Designing a minibinder against a Xanthomonadaceae epimerase/dehydratase family protein

The target is an NAD-dependent epimerase/dehydratase family protein, or possibly one domain of it: MLAEALQRCTGRFVYFSTCSVTDEDRATTPYAVHKRRMEALIQARGNHLILRLPQVVGNTDNPHTLVNHLVAHIRAAQPLSIWSHAVRCLIDVDHIAAITLRLLDNGLELDRTLDLAPPEAVTLQQLLVLVEETLGQRATYTLVDRGGGATPDPTTFSNYASRVGIDISPGYTRRLLHKYYGADHD

The starting design is a 70-residue minibinder: MFFDIIDVGIPVKLDPGKGVLELKFEAINVKKKKPISEETIKIKTEKDVEKAQKIIKESVLKLNDDFFPI

The two are predicted to dock like this:
Amino acid sequence: MLAEALQRCTGRFVYFSTCSVTDEDRATTPYAVHKRRMEALIQARGNHLILRLPQVVGNTDNPHTLVNHLVAHIRAAQPLSIWSHAVRCLIDVDHIAAITLRLLDNGLELDRTLDLAPPEAVTLQQLLVLVEETLGQRATYTLVDRGGGATPDPTTFSNYASRVGIDISPGYTRRLLHKYYGADHD
Amino acid sequence: MFFDIIDVGIPVKLDPGKGVLELKFEAINVKKKKPISEETIKIKTEKDVEKAQKIIKESVLKLNDDFFPI
Repeated sequence: MLAEALQRCTGRFVYFSTCSVTDEDRATTPYAVHKRRMEALIQARGNHLILRLPQVVGNTDNPHTLVNHLVAHIRAAQPLSIWSHAVRCLIDVDHIAAITLRLLDNGLELDRTLDLAPPEAVTLQQLLVLVEETLGQRATYTLVDRGGGATPDPTTFSNYASRVGIDISPGYTRRLLHKYYGADHD
Repeated sequence: MFFDIIDVGIPVKLDPGKGVLELKFEAINVKKKKPISEETIKIKTEKDVEKAQKIIKESVLKLNDDFFPI
């Protein structure tokens, strides 16, 4: 399917990949292996842009996102198993859309494979505290002494943030969770 | 817990002679080998930009995320 879309495309091809491809803890999963295979196909074609996304947050009922997974477990009082050294970046879907369109409108970053992630990163335990704060409900969880893979490169996001009006100051993750999961959204 | 892998791509085409950016949004379920959504937009006005942003957001939110190890 994707190979056929590439053959039909006469212009630039933009692809949303994952930061998981460079995370030692996740790089060998079927998800990351597939995304890396698609990256290679697109890179060999040329005339492209690949944006590796971290954990996306937005107004969605998709249960296969990190935040919705945590929220569902907390609300159901289901235990979580948290890798104590795992670190994640969360990105607002609004910010993905704004930056992507700026790159396309201006023909920027041709033939690049880029992480698109804010500079703020959180451990899963820190994230859980923020989700608890946002929901007003405590998680049930245990810690596993694992994790510690590489974090995404924030350079691209940071370079374009001011041009599209994105606030990257400390507290980005808290503001993001409050925006989509705070009391005003119930 | 297994989830379907979703590919999201944007074939881009500059409309010759008009300076118009044509975007085709493709979200594809890899296992089922068929599109979940396909939309095409020509960007001429600010309303087109807003519509394109909305489509990008909807497409990206279809991505199932590999948040393992949890």

At the site, the binder's first strand pairs with the target strand running from Arg12 to Phe16. The binder's helix lies against the target helix carrying Val93 to Leu101, and its tail passes target residues Asn62 to His69. Every structure and binding effect here is a computational prediction, with nothing measured.

Problem. Binder Val8 packs on target Phe16, Ala52 on target Leu101, and Ile70 on target Ile82 and Leu124. How do Val8Ser, Ala52Val and Ile70Met alter predicted recognition?

Solution. Recognition worsens. Ser8 keeps its backbone pairing with target Phe16 but loses the packing, while Val52 and Met70 only graze the target. Reduced nonpolar contact is the likely cost.

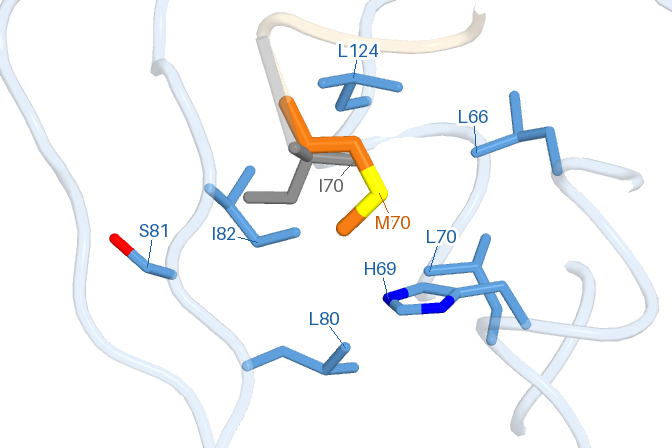
Ile70Met near target Ile82 and Leu124, with the old side chain gray, the new one orange and target residues blue. Only one of the repeated predictions is pictured each time, with dashes for its possible hydrogen bonds; the text goes by what most predictions agree on, which may be fewer bonds.

Problem. Besides Val8, consider the binder's tail: Asn64 hydrogen-bonds to target Asn62 and Tyr31, and Phe67 packs on target His64, Thr65, Leu66 and His69. Are Val8Arg, Asn64Gly and Phe67Tyr predicted to be favourable?

Solution. No, strongly unfavourable. Arg8 stops packing on target Phe16, and Gly64 retains only its backbone bond to target Tyr31. Tyr67 keeps the packing, trading a bond to target Arg88 for one to His69. No single substitution can be blamed.

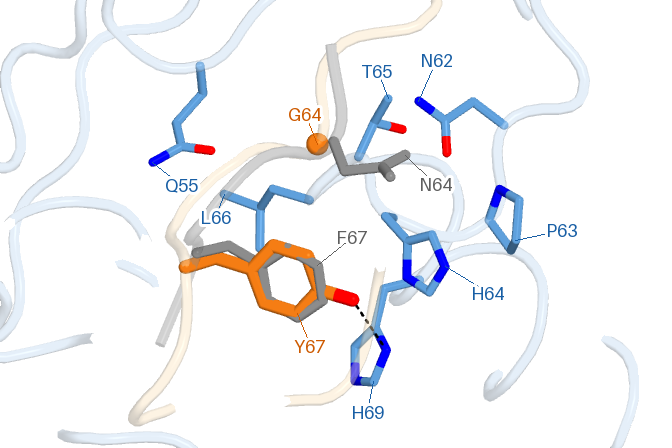
Phe67Tyr and Asn64Gly beside target Asn62, His64 and His69.

Problem. Binder Leu23, in the second strand, touches target Leu104, and helical Gln53 touches target Ala97 and Leu101. Do Leu23Gln and Gln53Met, with Ile70Met at the tip, give better predicted affinity than the working design?

Solution. No, poorer affinity. Met53 adds target Ala98, but Met70 finds no stable partner, and Gln23 barely reaches target Leu104. That greasy patch probably suits an amide poorly.

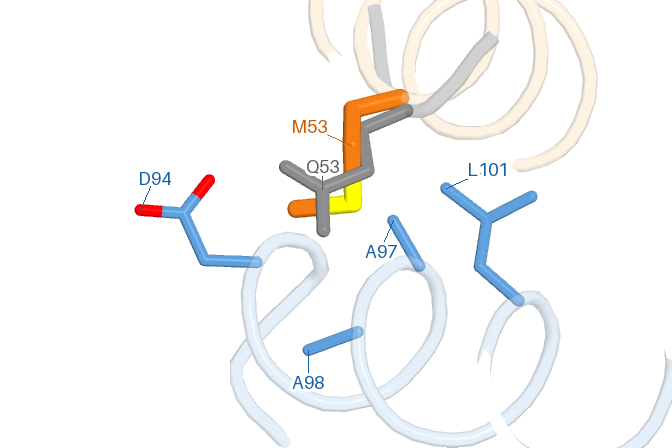
Gln53Met beside target Ala97, Ala98 and Leu101.

Problem. In the binder's loops, Lys34 grazes target Met1, and Phe68 grazes target Arg26 and Arg88. Are Lys34Ile and Phe68Glu a predicted upgrade?

Solution. No, more of a sidegrade, so neither is kept. Both new residues remain peripheral, and Glu68 forms no salt bridge with the arginines, which may explain the indifference.

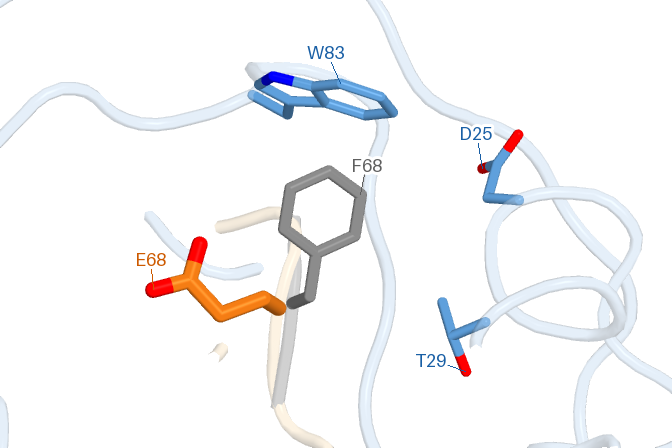
Phe68Glu near target Asp25, Thr29 and Trp83.

Problem. Binder Glu26 forms a salt bridge with target Arg8, and Pro69 rests on target Trp83. Would Glu26Thr with Pro69Asn make a stronger or weaker candidate in the model?

Solution. Neither; it seems equivalent and is not adopted. Both positions lose steady contact, suggesting that these interactions are dispensable or offset by new packing on target Leu2 and Thr29.

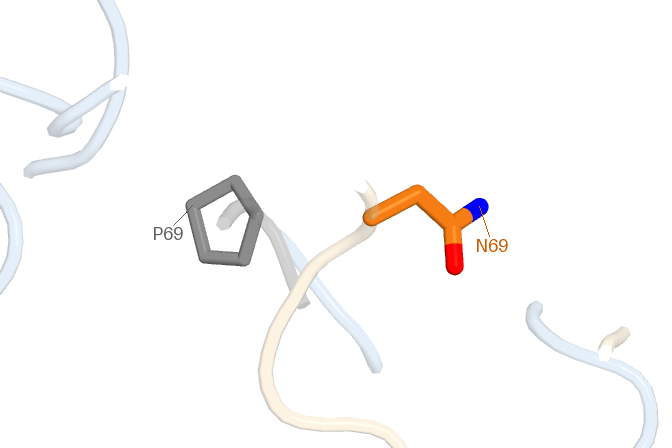
Pro69Asn, with the old binder overlaid on the new pose and no target residue near enough to draw.

Problem. Binder Lys33 grazes target Met1, and helical Val60 nestles among target Phe16, Val56, Val93 and Ile96. How do Lys33Tyr, Val60Tyr and the tail substitution Phe67Leu alter predicted recognition?

Solution. Recognition worsens. Tyr33 packs on target Met1, and Tyr60 bonds to target Thr100 but leaves Val56. Leu67 loses target Thr65 and Arg88. Tyrosine may be too bulky at 60, or leucine too small at 67.

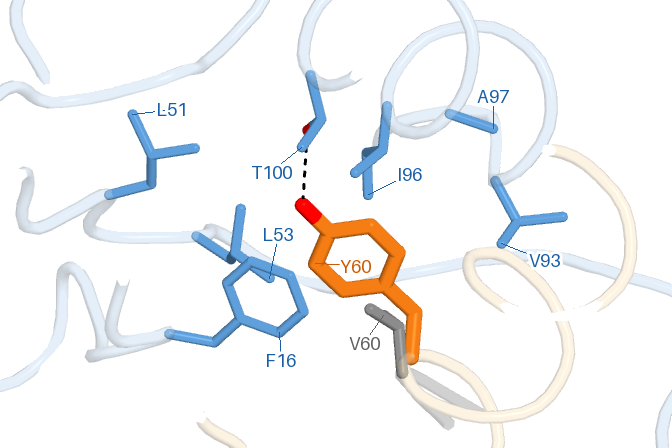
Val60Tyr among target Phe16, Val93, Ile96 and Thr100.

Problem. Binder Phe2 brushes target His64, and Ile6 bonds through its backbone to target Lys35. Binder Asp7 hydrogen-bonds to target Tyr15 and His34 and forms a salt bridge with Lys35. Are Phe2Tyr, Ile6Asp and Asp7Ser predicted to help?

Solution. No, they are unfavourable. Tyr2 and Asp6 make no lasting contact, and Ser7 holds only target Tyr15. A short, neutral hydroxyl presumably cannot replace the carboxylate in this network.

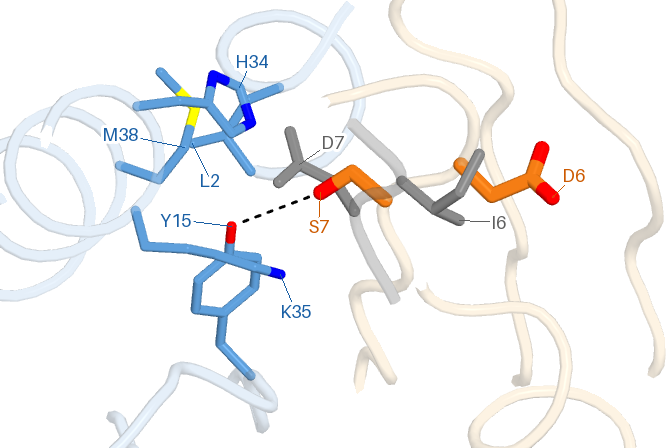
Asp7Ser and Ile6Asp near target Tyr15, His34 and Lys35.

Problem. Binder Ile56 packs on target Ala97, Thr100 and Leu101. Binder Asp65 touches target Gln55 and Thr65 and pairs with the His64 backbone, while Pro69 rests on target Trp83. Do Ile56Leu, Asp65Glu and Pro69Asn give better predicted affinity?

Solution. Yes, better affinity, and this becomes the working design. Leu56 keeps the same partners, and Asn69 adds a bond to target Arg88. Glu65 gains bonds to the backbone of target Val56 and Leu66, plausibly through its longer reach, although the credit cannot be divided.

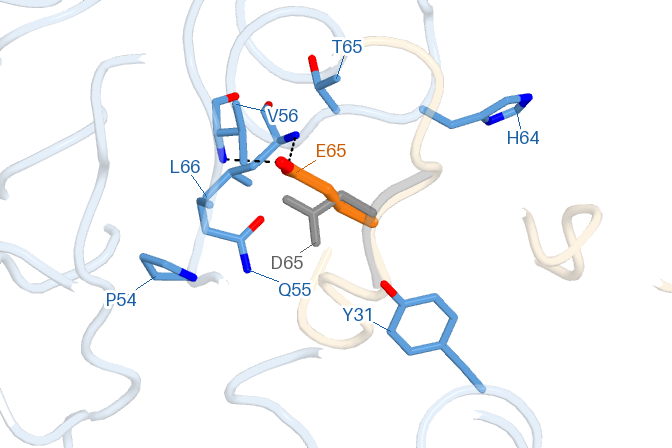
Asp65Glu beside target Gln55, Val56, His64 and Leu66.

Problem. Along the helix from binder Leu56, Leu61 packs on target Gly58, Thr60 and Val93. Binder Ile70 now touches target Leu66, His69 and Leu70. Are Leu56Phe, Leu61Gln and Ile70Ser a predicted upgrade?

Solution. No, a downgrade. Phe56 gains target Phe16 and Ile96 but loses Leu101. Gln61 bonds to the target Asn59 backbone but leaves Gly58 and Thr60, and Ser70 moves to target Arg26. The polar replacements probably sacrifice useful packing.

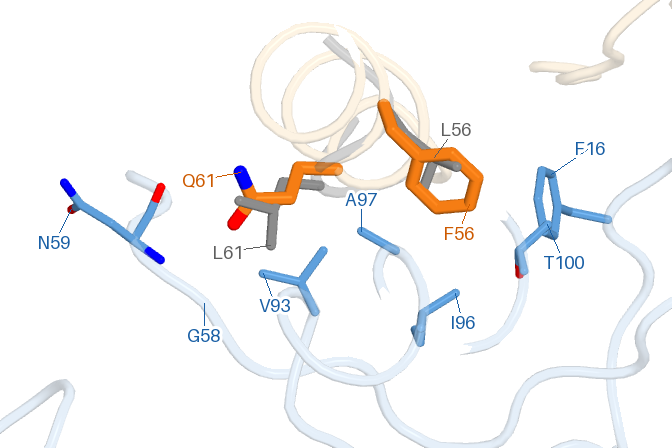
Leu61Gln and Leu56Phe near target Phe16, Asn59, Val93 and Ala97.

Problem. Binder Lys57 forms a salt bridge with target Asp94 and packs on Val93 and Ala97, close to binder Val60 and Leu61. Would Lys57Arg, Val60Tyr and Leu61Met make a stronger or weaker candidate in the model?

Solution. Much weaker, it seems. Arg57 keeps the bridge but loses target Ala97, Tyr60 again swaps target Val56 for Thr100, and Met61 extends to target Val56 and Val57. These contacts hardly explain so large a drop, though both Tyr60 candidates fare badly, hinting at crowding.

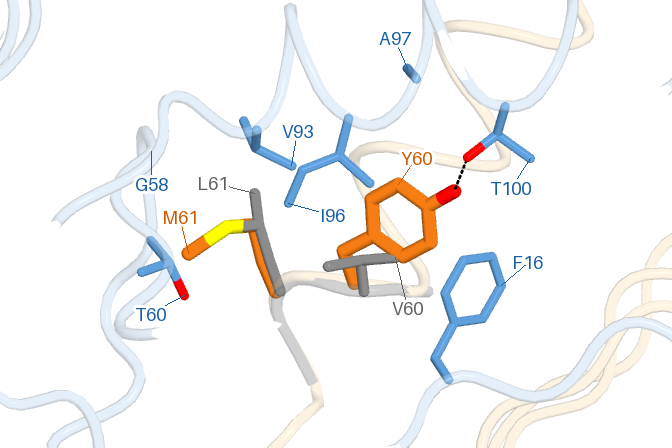
Leu61Met and Val60Tyr near target Phe16, Gly58, Val93 and Thr100.

Problem. Binder Ile10 pairs with the backbone of target Val14 and packs on Val14 and Phe16. Binder Leu63 makes a backbone bond to target Asn62. How do Ile10Ser and Leu63Glu alter predicted recognition?

Solution. Recognition worsens sharply, and the binder shifts. Glu63 gains target Tyr31 and a salt bridge with Lys35, but Ser10 lets go of the target. A nonpolar side chain at 10 likely helps hold the strands together.

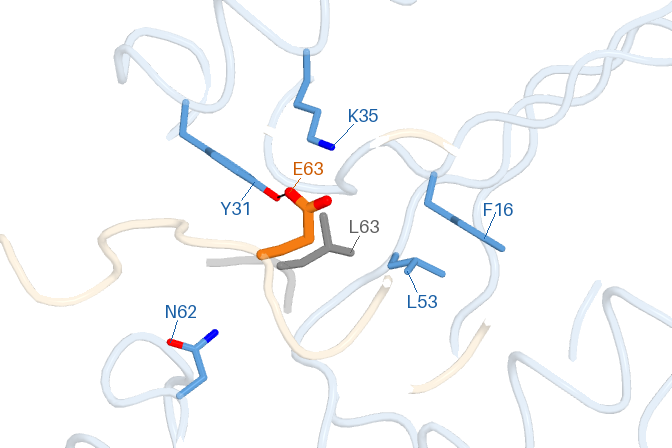
Leu63Glu near target Tyr31, Lys35 and Asn62.

Problem. Binder Asp7 and Ile10 hold their places along the target strand, and Asn69 touches target Trp83 and Arg88. Are Asp7Tyr, Ile10Glu and Asn69Met predicted to be favourable?

Solution. No, strongly unfavourable. The pose moves: Tyr7 takes over the pairing with target Val14, Glu10 is displaced to target Gly11, and Met69 touches target Arg26 and Trp83. The strand appears to slip out of register.

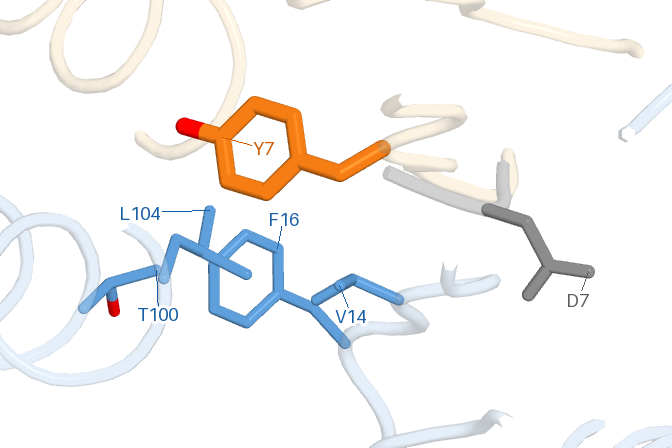
Asp7Tyr near target Val14 and Phe16, with the old binder overlaid on the new pose.

Problem. Binder Gly9 barely meets target Leu2, Phe13 and Val14, while Asn64 bonds to target Asn62 and Tyr31. Do Gly9Trp and Asn64Leu give better predicted affinity?

Solution. No, about equal affinity, and the working design stands. Trp9 spreads across target Met1, Leu2, Ala5, Phe13, Tyr15 and Met38, while Leu64 loses the bond to target Asn62. Gain and loss may cancel, or both may matter little.

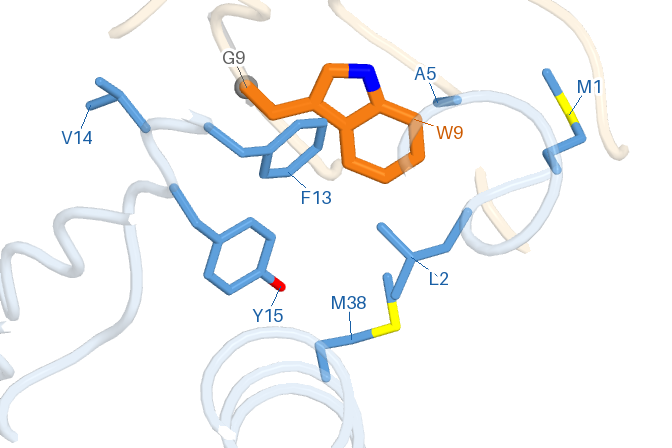
Gly9Trp among target Leu2, Phe13, Tyr15 and Met38.

Problem. Along the strand from binder Asp7, Val12 pairs with the target Arg12 backbone and packs on target Leu104. Are Asp7Gln and Val12Trp a predicted upgrade?

Solution. No, a large downgrade. The binder shifts, Gln7 pairs with target Val14, and Trp12 has no steady partner. As with Tyr7, losing the carboxylate may free the strand to slide, though tryptophan's bulk could also displace it.

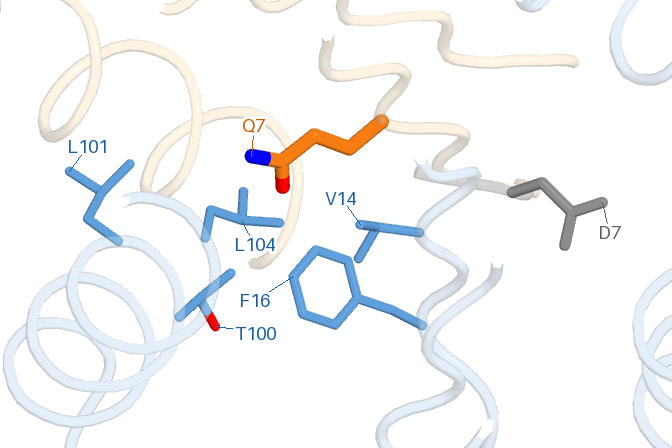
Asp7Gln near target Val14 and Phe16, with the old binder superimposed on the new pose.

Problem. Binder Ala52 touches target Leu101, and Glu65 bonds to the backbone of target Val56, His64 and Leu66. Would Ala52Gly with Glu65Asp make a stronger or weaker candidate in the model?

Solution. Weaker, it seems. Gly52 scarcely touches target Leu101, and Asp65 no longer reaches target Val56. This fits a preference for glutamate's length, but glycine may also loosen the helix.

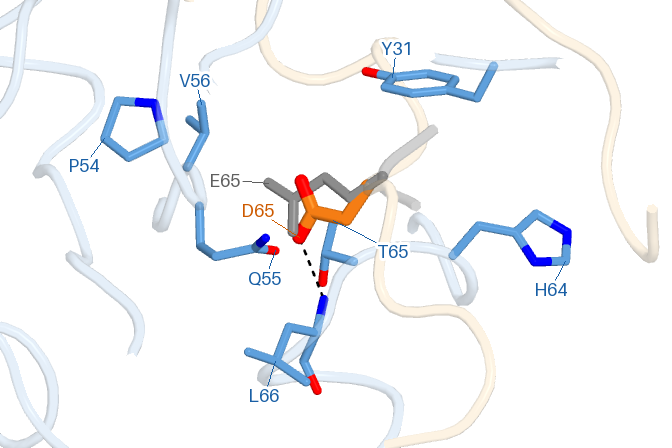
Glu65Asp beside target Val56, His64 and Leu66.

Problem. Binder Pro11 packs on target Cys9 and Phe13, and Leu63 bonds through its backbone to target Asn62. How do Pro11Gln and Leu63Ile alter predicted recognition?

Solution. Recognition improves, and both are kept. Each retains its partners, so direct contacts do not explain the gain. Glutamine may suit a strand better than proline, and elsewhere binder Phe68 settles onto target Leu66 and His69.

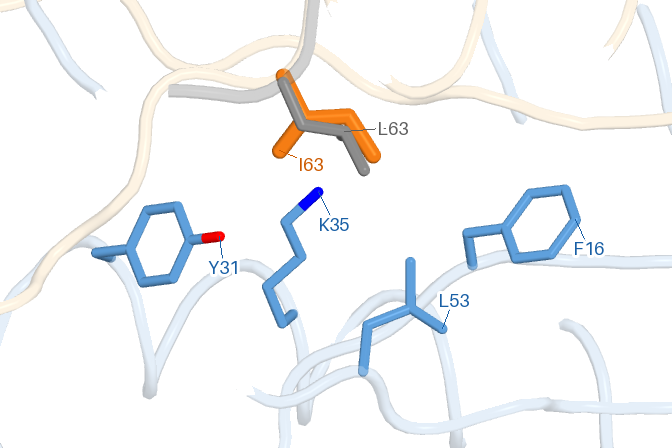
Leu63Ile near target Phe16, Tyr31, Lys35 and Leu53.

The best design overall carries Pro11Gln, Ile56Leu, Leu63Ile, Asp65Glu and Pro69Asn. It is predicted to bind far better than the start, with a confidently modelled interface: MFFDIIDVGIQVKLDPGKGVLELKFEAINVKKKKPISEETIKIKTEKDVEKAQKILKESVLKINEDFFNI

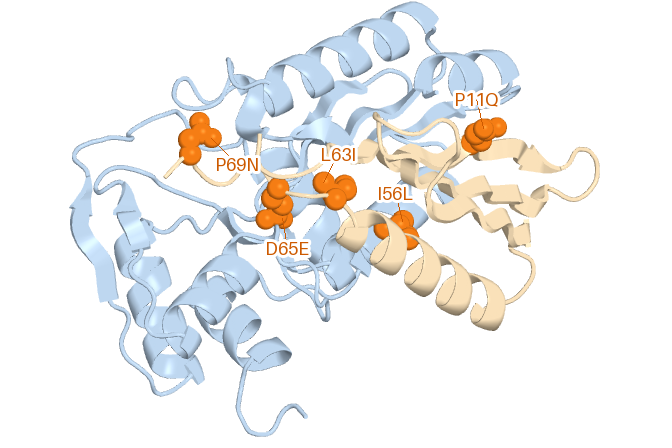
The final complex, with the target pale blue, the binder pale orange and the changed side chains as orange spheres.

What does this target want? Since every candidate combines substitutions, individual preferences are inferences. On the binder's first strand, the predictions favor aspartate at 7, facing target Tyr15, His34 and Lys35, and branched nonpolar residues at 8, 10 and 12, along target Phe16, Val14 and Arg12. On the helix, they favor alanine at 52, aliphatic side chains at 56, 60 and 61, and lysine at 57 opposite target Asp94. In the tail, they favor glutamate at 65 to reach the target backbone, and phenylalanine at 67 against target His64 to His69.

The predictions argue against replacing Asp7, making position 8 or 10 polar, and putting tyrosine at 60. Added contacts alone do not ensure better predicted binding, and the candidates that shift the pose all fare far worse.